# Designing a nanobody against a bacterial integron gene cassette protein

Target, an integron gene cassette protein: MRNLYTKSLEADIRQACNAAGASEPERNRDGILETTLADGETTVVIVPDEALRLVFKQDGKVTGTAALTGHMASPVMIALLLENANI

Starting nanobody, numbered sequentially along the chain: QVQLQQSGGGLVQAGGSLRLSCAASGRGASRRAIGWFRQAPGKEREFVGGITGRTRFTTYADSVRGRFTISRDDAKATVYLQMNSLKPEDTAVYYCATADPTPSGGFFRFEIIWGQGTQVTVSS

A model of the two together, with the target as the first chain:
Amino acid sequence: MRNLYTKSLEADIRQACNAAGASEPERNRDGILETTLADGETTVVIVPDEALRLVFKQDGKVTGTAALTGHMASPVMIALLLENANI
Amino acid sequence: QVQLQQSGGGLVQAGGSLRLSCAASGRGASRRAIGWFRQAPGKEREFVGGITGRTRFTTYADSVRGRFTISRDDAKATVYLQMNSLKPEDTAVYYCATADPTPSGGFFRFEIIWGQGTQVTVSS
């Protein structure tokens, strides 16, 4: 069982998903959190790396990316990326 | 393309108050989530607080919780940072920020769009 997230980061991600109207994130087989945006068509993979990386997908294809470095990786900034994908 | 124009700021004595404004223009301006950041001399830019567009969810850094309040006026596409009970350690350049999806070679890349910055100086 791999936990790629600190407890505080995971809580921030879950709070951000809720604030953005996205689905409750679930771990995929690699232990990476995935959520579906309010449009019901976009899935987002949220990868903890040196930066927090977001990969947006529709129909299995990557449609966009974002990265938040340490001082930017707050619940509101994560939610900002999730909300602005629907604009 | 979205743009952010800041206003407000200035010099204030400790215990005083200021209100900063961040006005968005361009695509989706009235629906944007906005984050506030600050950067003191010699330090890294740090998160202060932010507000989402649709749900109006707010969050604050621990150092400002209870003293700073963020609100928005969607008709003016403007987000406000109300700063009360200011302390000398709040002295910094304050920036608002949002993210904008920009097409690039068949993909969208999200770019962080920054306001121009405004100086807040709190004297003791």
């Amino acid at each position: 069982m791999r936990n790629l997230y600190t407890k505080s980061l995971e809580a921030d991600i879950r709070q951000a998903c809720n604030a953005a109207g996205a689905s409750e994130p679930e771990r995929n087989r690699d232990g990476i959190l995935e959520t579906t945006l309010a449009d019901g068509e976009t899935t987002v993979v949220i990868v903890p790396d040196e930066a927090l990386r977001l990969v947006f997908k529709q129909d299995g294809k990557v449609t966009g990316t974002a990265a938040l470095t340490g001082h930017m990786a707050s619940p509101v900034m994560i939610a900002l990326l999730l909300e602005n994908a629907n604009i | 393309q979205v743009q952010l124009q800041q206003s407000g700021g200035g010099l204030v004595q400790a215990g005083g108050s200021l209100r900063l404004s961040c006005a968005a223009s361009g695509r989706g301006a009235s629906r944007r989530a906005i984050g506030w950041f600050r950067q003191a001399p010699g330090k890294e830019r740090e998160f202060v607080g932010g507000i989402t567009g649709r749900t109006r969810f707010t969050t604050y850094a621990d150092s400002v919780r209870g003293r700073f309040t963020i609100s928005r006026d969607d008709a003016k596409a403007t987000v406000y940072l109300q700063m009360n009970s200011l302390k000398p350690e709040d002295t910094a350049v304050y920036y608002c920020a949002t993210a904008d999806p920009t097409p690039s070679g068949g993909f969208f890349r999200f770019e962080i769009i920054w306001g121009q910055g405004t100086q807040v100086t709190v004297s003791s």

All structures and effects described here come from computation, and none has been measured in an experiment.

## 1. R32Y/G53S/F107Y

Problem: The starting nanobody is our first working design. Its R32 grazes target N84 and I87, its G53 backbone hydrogen-bonds to target E83, and its F107 rests on target V62. Evaluate the effect of R32Y/G53S/F107Y on affinity.

Solution: No discernible effect is predicted, so the working design stays. Y32 settles on target I87, S53 keeps the backbone bond, and Y107 spreads along target V62 to T65, hydrogen-bonding to T65. Extra contacts do not guarantee a gain.

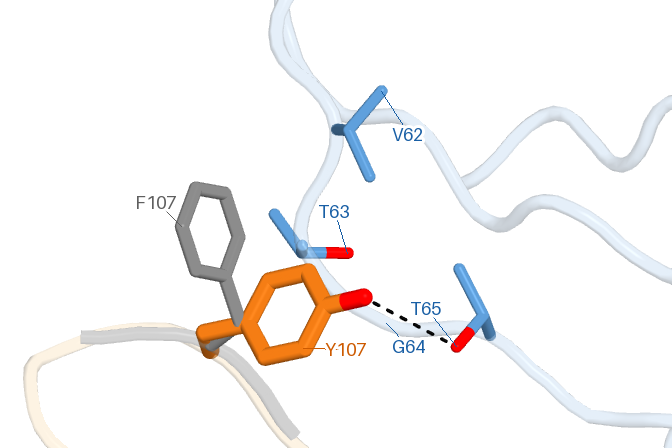
F107Y beside target V62 to T65, with the old side chain gray, the new one orange and target residues blue. Each close-up shows one of several predicted models, with close polar atoms joined by dashes; the text follows the consensus of the predictions, so the two can differ.

## 2. F57W/F108Q/F110E

Problem: Binder F57 lies on target Q15 and A19. In CDR3, F108 and F110 pair backbones with the target strand at T63 and T65, and the F110 ring nestles among target F56, A66, L81, N84 and A85. Would you expect these substitutions to destabilise the complex?

Solution: Yes, probably severely. No reliable binding mode emerges, and the variant is dropped. Burying a charged glutamate in a largely hydrophobic pocket is a plausible cause.

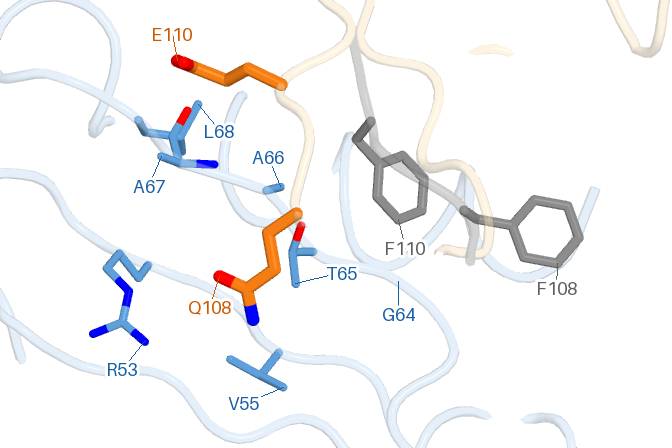
F110E and F108Q laid onto the earlier pose, near target G64 to L68.

## 3. T52V/T98S/F108Q

Problem: Binder T52 touches target E83, T98 hydrogen-bonds to target N84, and F108 covers target T63 and G64. What is the expected affinity change for this variant?

Solution: A decrease, so we discard it. V52 now meets target A19 and A79, S98 loses its hydrogen bond, and Q108 keeps only the backbone pairing. Either loss could matter.

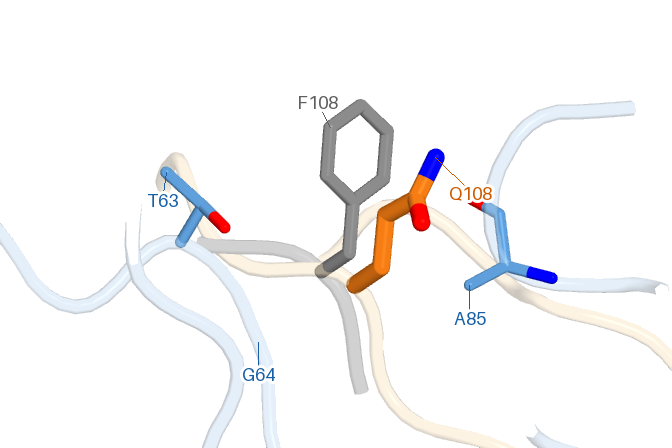
F108Q near target T63, G64 and A85.

## 4. F57M/F108M/F110Y

Problem: Binder F57 sits against target Q15 and A19, F108 on the target strand, and F110 in the pocket beside it. What is the expected binding outcome of replacing all three?

Solution: Probably diminished binding, and the working design stands. M57 loses target Q15, M108 no longer lies on target T63 and G64, and Y110 loses target N84. The strand pairing survives, which suggests that side-chain fit matters too.

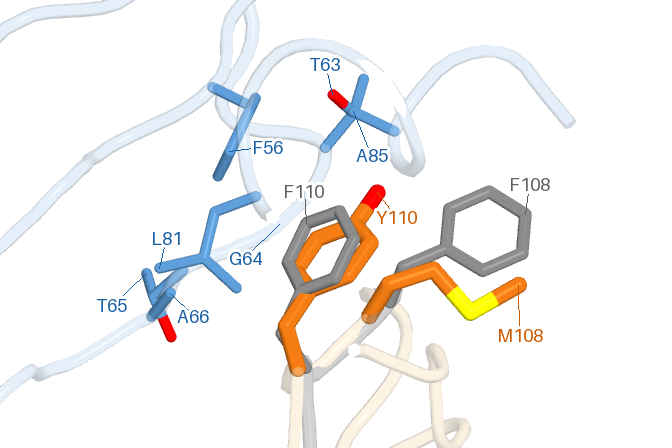
F110Y and F108M among target F56, T63 to A66, L81 and A85.

## 5. G28R/T98S/F110D

Problem: Binder G28 skims target I87, T98 bonds to target N84, and F110 fills the pocket by target F56 and L81. Evaluate the effect of G28R/T98S/F110D on affinity.

Solution: Predicted affinity falls sharply, with no credible complex, and nothing is kept. T98S still allowed docking in variant 3, so suspicion falls on R28 or, more likely, another acid in the hydrophobic pocket.

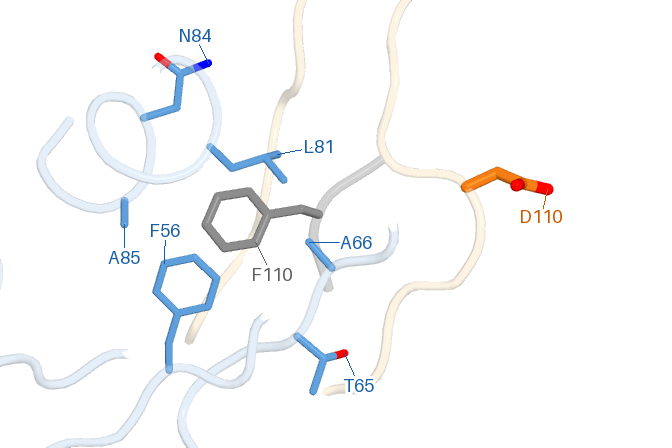
F110D laid onto the earlier pose, among target F56, A66, L81 and A85.

## 6. G53K/T59S/R109S

Problem: Binder G53 bonds to target E83 through its backbone, T59 leans on target V76, and R109 brushes target T65. Would you expect this variant to destabilise the complex?

Solution: No, stability likely stays the same, as does the working design. K53 keeps the backbone bond without forming a salt bridge, S59 only grazes target P75 and V76, and S109 remains peripheral. These positions appear tolerant.

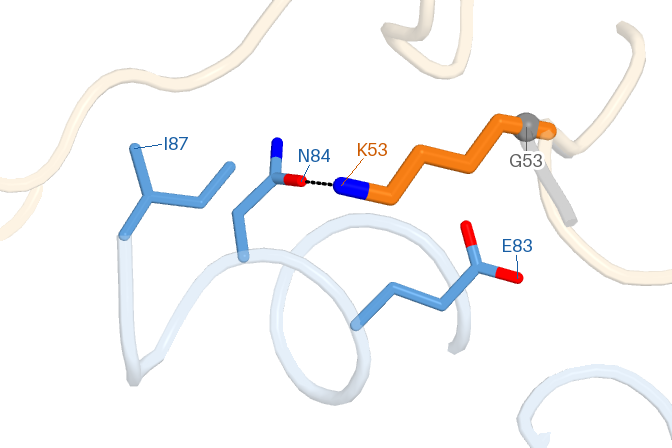
G53K near target E83, N84 and I87.

## 7. R31T/G35T/G50L

Problem: All three binder residues make only glancing contact: R31 with target E83 and I87, G35 with target M77 and L80, and G50 with target V76. What is the expected affinity change?

Solution: A large decrease. The variant finds no dependable pose and is set aside. The glycines may leave room for the target helix, so light contact need not mean spare space.

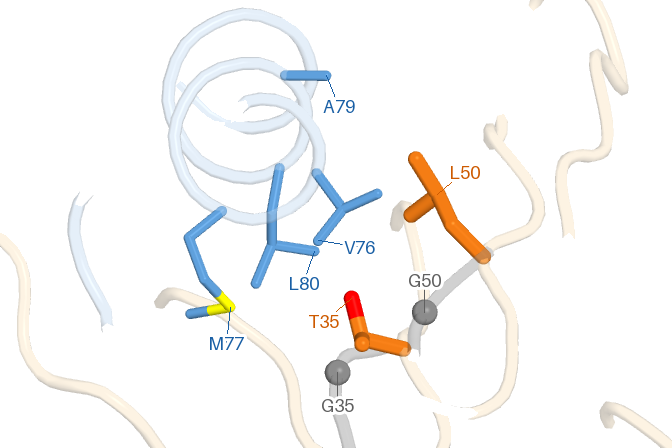
G50L and G35T facing target V76, M77, A79 and L80.

## 8. T52S/F57Y/F108M

Problem: Binder T52 meets target E83, F57 meets target Q15 and A19, and F108 lies across target T63 and G64. What is the expected binding outcome of T52S/F57Y/F108M?

Solution: Probably much diminished binding, so it goes no further. No trustworthy complex is modelled. M108 docked in variant 4, so the CDR2 changes may contribute, but the contacts cannot explain so large a drop.

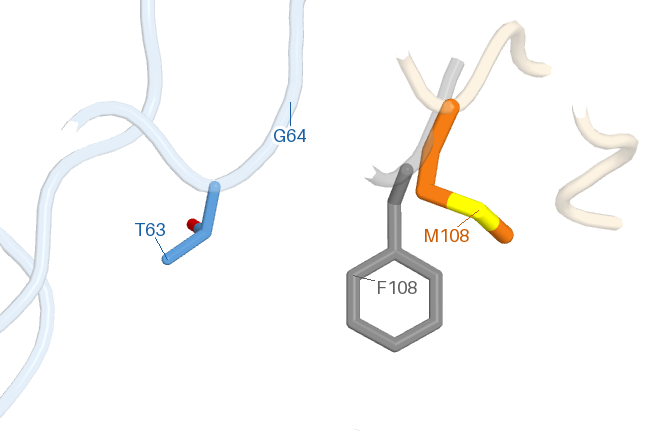
F108M beside target T63 and G64.

## 9. A99V/I112L

Problem: In CDR3, A99 touches target L80 and bonds to target N84 through its backbone, while I112 touches target M72. Evaluate the effect of A99V/I112L on affinity.

Solution: Predicted affinity decreases, and we keep the working design. V99 adds packing against target L81 and N84, and L112 still meets target M72, but binder F110 loses its backbone bond to target T65. The new shapes may nudge the loop off the strand.

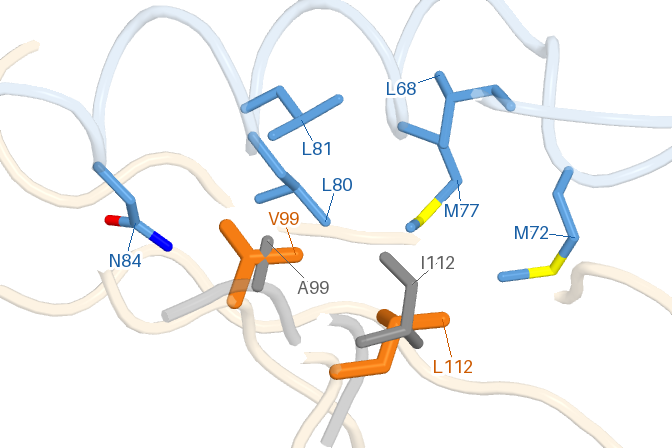
A99V and I112L near target L68, M72, M77, L80, L81 and N84.

## 10. P103Y/F108Y/F110L

Problem: Binder P103 has no lasting target contact, F108 covers target T63 and G64, and F110 occupies the pocket between the target's strands and helix. Would you expect these substitutions to destabilise the complex?

Solution: No, the complex is likely stabilised, and this becomes the working design. Y103 hydrogen-bonds to the backbone of target I87, Y108 also reaches target F56 and A85, and L110 keeps most pocket contacts. A smaller hydrophobe at 110 may make room for the ring at 108, though no substitution is tested alone.

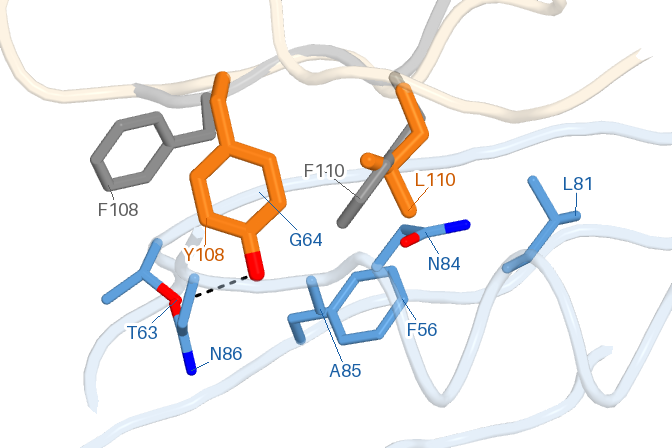
F110L and F108Y among target F56, T63, G64, L81 and A85.

## 11. F57W/A99P/Y108T

Problem: Binder F57 rests on target Q15 and A19, A99 on target L80, and Y108 on target F56, T63, G64 and A85. What is the expected affinity change for this variant?

Solution: A large decrease, so it is rejected. W57 keeps the same partners and P99 adds target L81 and N84, but T108 retains only backbone bonds. Threonine is probably too short to replace the ring, and proline may also strain the loop.

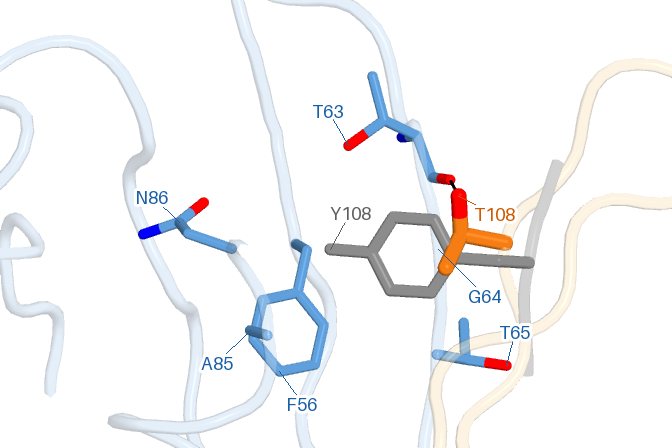
Y108T near target F56, T63, G64 and A85.

## 12. T52I/P101Q/L110I

Problem: Binder T52 now touches target A19, P101 grazes target N84 and I87, and L110 contacts target F56, A66, L81 and A85. What is the expected binding outcome?

Solution: Probably diminished binding, and none of these is carried forward. I52 adds target A79 and Q101 bonds to the target A85 backbone. However, I110 loses target A66, and binder Y108 slips off target A85. Isoleucine branches close to the backbone and may fit the pocket less well.

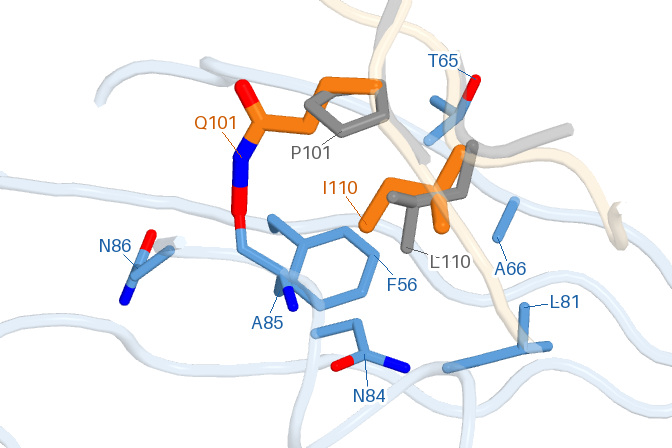
L110I and P101Q near target F56, A66, L81, N84 and A85.

## 13. G28A/Y103D/Y108H

Problem: Binder G28 skims target I87, Y103 bonds to that residue's backbone, and Y108 spans target F56, T63, G64 and A85. Evaluate the effect of G28A/Y103D/Y108H on affinity.

Solution: Predicted affinity drops steeply, and the variant is discarded. A28 gains contact with target I87, but D103 loses its hold and H108 keeps only backbone pairing. Histidine is likely too small and polar here, and the aspartate may be repelled by the carboxylate that ends the target chain at I87.

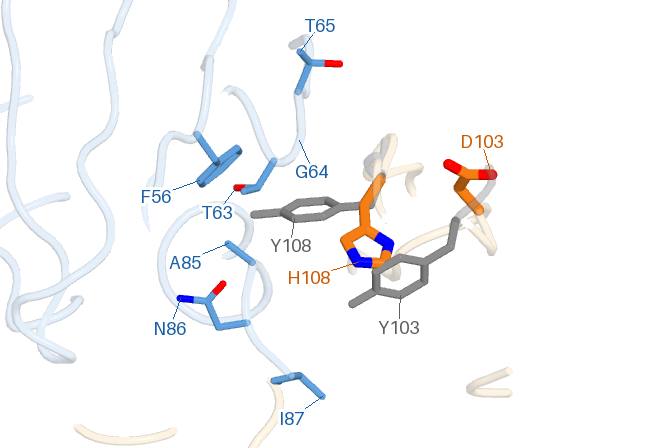
Y108H and Y103D near target F56, T63, G64, A85 and I87.

## 14. R27K/G53R/Y108H

Problem: Binder R27 lies against target I87 and bonds to its backbone, G53 bonds to target E83, and Y108 bridges the target's strand and helix. Would you expect this variant to destabilise the complex?

Solution: Yes, it is likely destabilised, so the working design remains. K27 lets go of the target, while R53 keeps the backbone bond. H108 touches target G64 and gains a bond to the target T63 backbone, yet misses target F56 and A85. The lost packing probably outweighs the new bond.

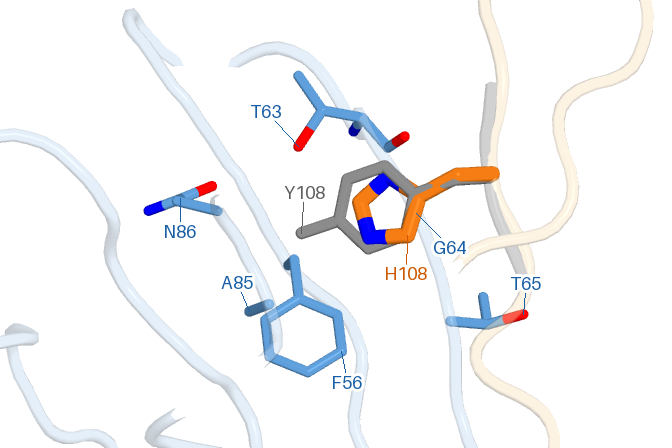
Y108H beside target F56, T63, G64 and A85.

## 15. G53S/F107H/I112F

Problem: Binder G53 bonds to target E83, F107 rests on target V62 and T63, and I112 now only brushes target M77 and L81. What is the expected affinity change?

Solution: An increase, giving a new working design. F112 fits against target L68, M72, M77 and L81, H107 adds a bond to the target V62 backbone, and S53 keeps its bond. Binder F47 and F57 also gain helix contacts, though A99 leaves target L80. Filling the hydrophobic hollow at 112 is a plausible driver, but it is not isolated.

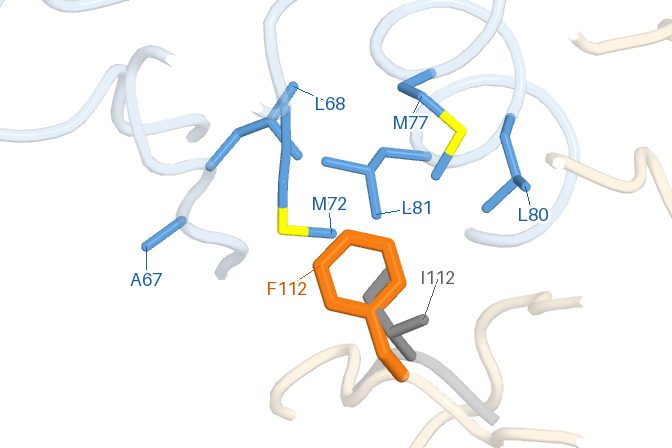
I112F among target L68, M72, M77 and L81.

## 16. A33W/G35W/R54Y

Problem: Binder A33 sits on target L80, G35 skims target M77 and L80, and R54 touches target A38 while its backbone bonds to target E83. What is the expected binding outcome?

Solution: Probably greatly diminished binding. No convincing pose is found, and the variant is dropped. The tryptophans likely collide with the target helix, echoing the enlarged glycines of variant 7.

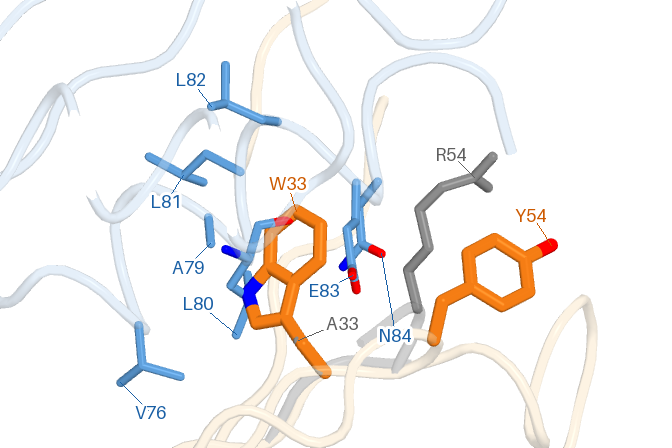
A33W and R54Y laid onto the earlier pose, along target V76 and A79 to N84.

## 17. Y108F/L110M

Problem: Binder Y108 covers target F56, T63, G64 and A85, and L110 contacts target F56, A66, L81 and A85. Evaluate the effect of Y108F/L110M on affinity.

Solution: Predicted affinity increases, and both substitutions are kept. F108 holds the same contacts, so the hydroxyl seems dispensable. M110 trades target F56 for N84, and binder A33 gains a backbone bond to target N84. Flexible methionine may let the helix seat more closely.

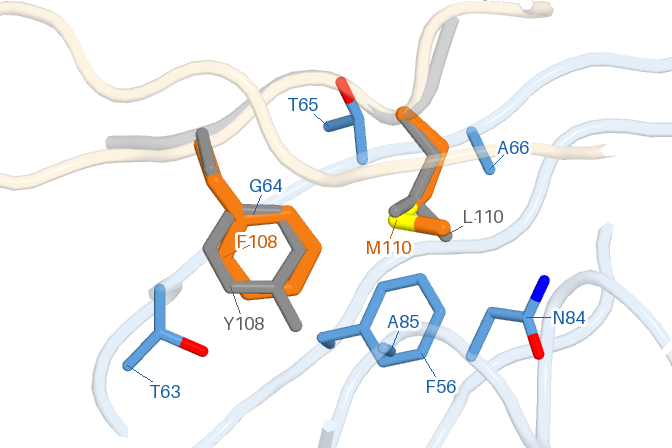
Y108F and L110M among target F56, T63 to A66, N84 and A85.

## What this target wants

Variant 17 is the best design overall. It differs from the start by G53S/P103Y/F107H/F110M/I112F and is predicted to bind far better, with a confidently modelled interface.

Final sequence: QVQLQQSGGGLVQAGGSLRLSCAASGRGASRRAIGWFRQAPGKEREFVGGITSRTRFTTYADSVRGRFTISRDDAKATVYLQMNSLKPEDTAVYYCATADPTYSGGHFRMEFIWGQGTQVTVSS

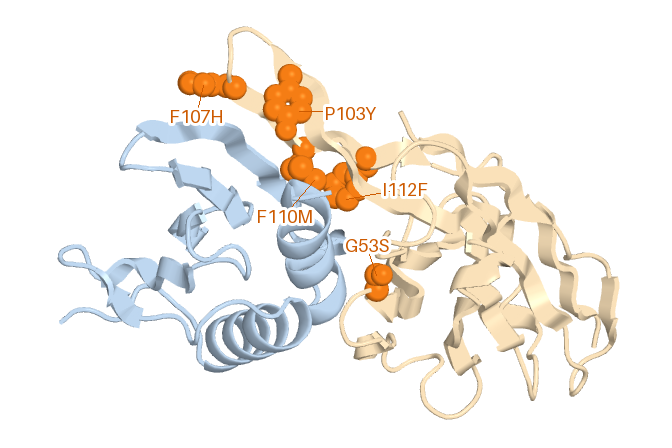
The final complex, with the target pale blue, the binder pale orange and side chains that differ from the start as orange spheres.

The predictions favor a CDR3 that pairs its backbone with target T63 and T65 and fills the neighbouring hydrophobic surface. That means phenylalanine or tyrosine at binder 108, methionine or leucine at 110, and phenylalanine at 112. Because substitutions came in groups, each preference is an inference.

Along the target helices, the models favor keeping binder F37, F47 and F57 for packing, and the hydrogen bonds from binder T98 to target N84, T55 to target A19, and positions 53 and 54 to target E83. Binder R27 holds the target's end at I87. Position 53 accepts several side chains, and the bond from binder Y103 does not persist in the final model.

The predictions disfavor acids at binder 110, small or polar residues at 108, and added bulk at 33, 35 and 50, where the target helix appears to need room.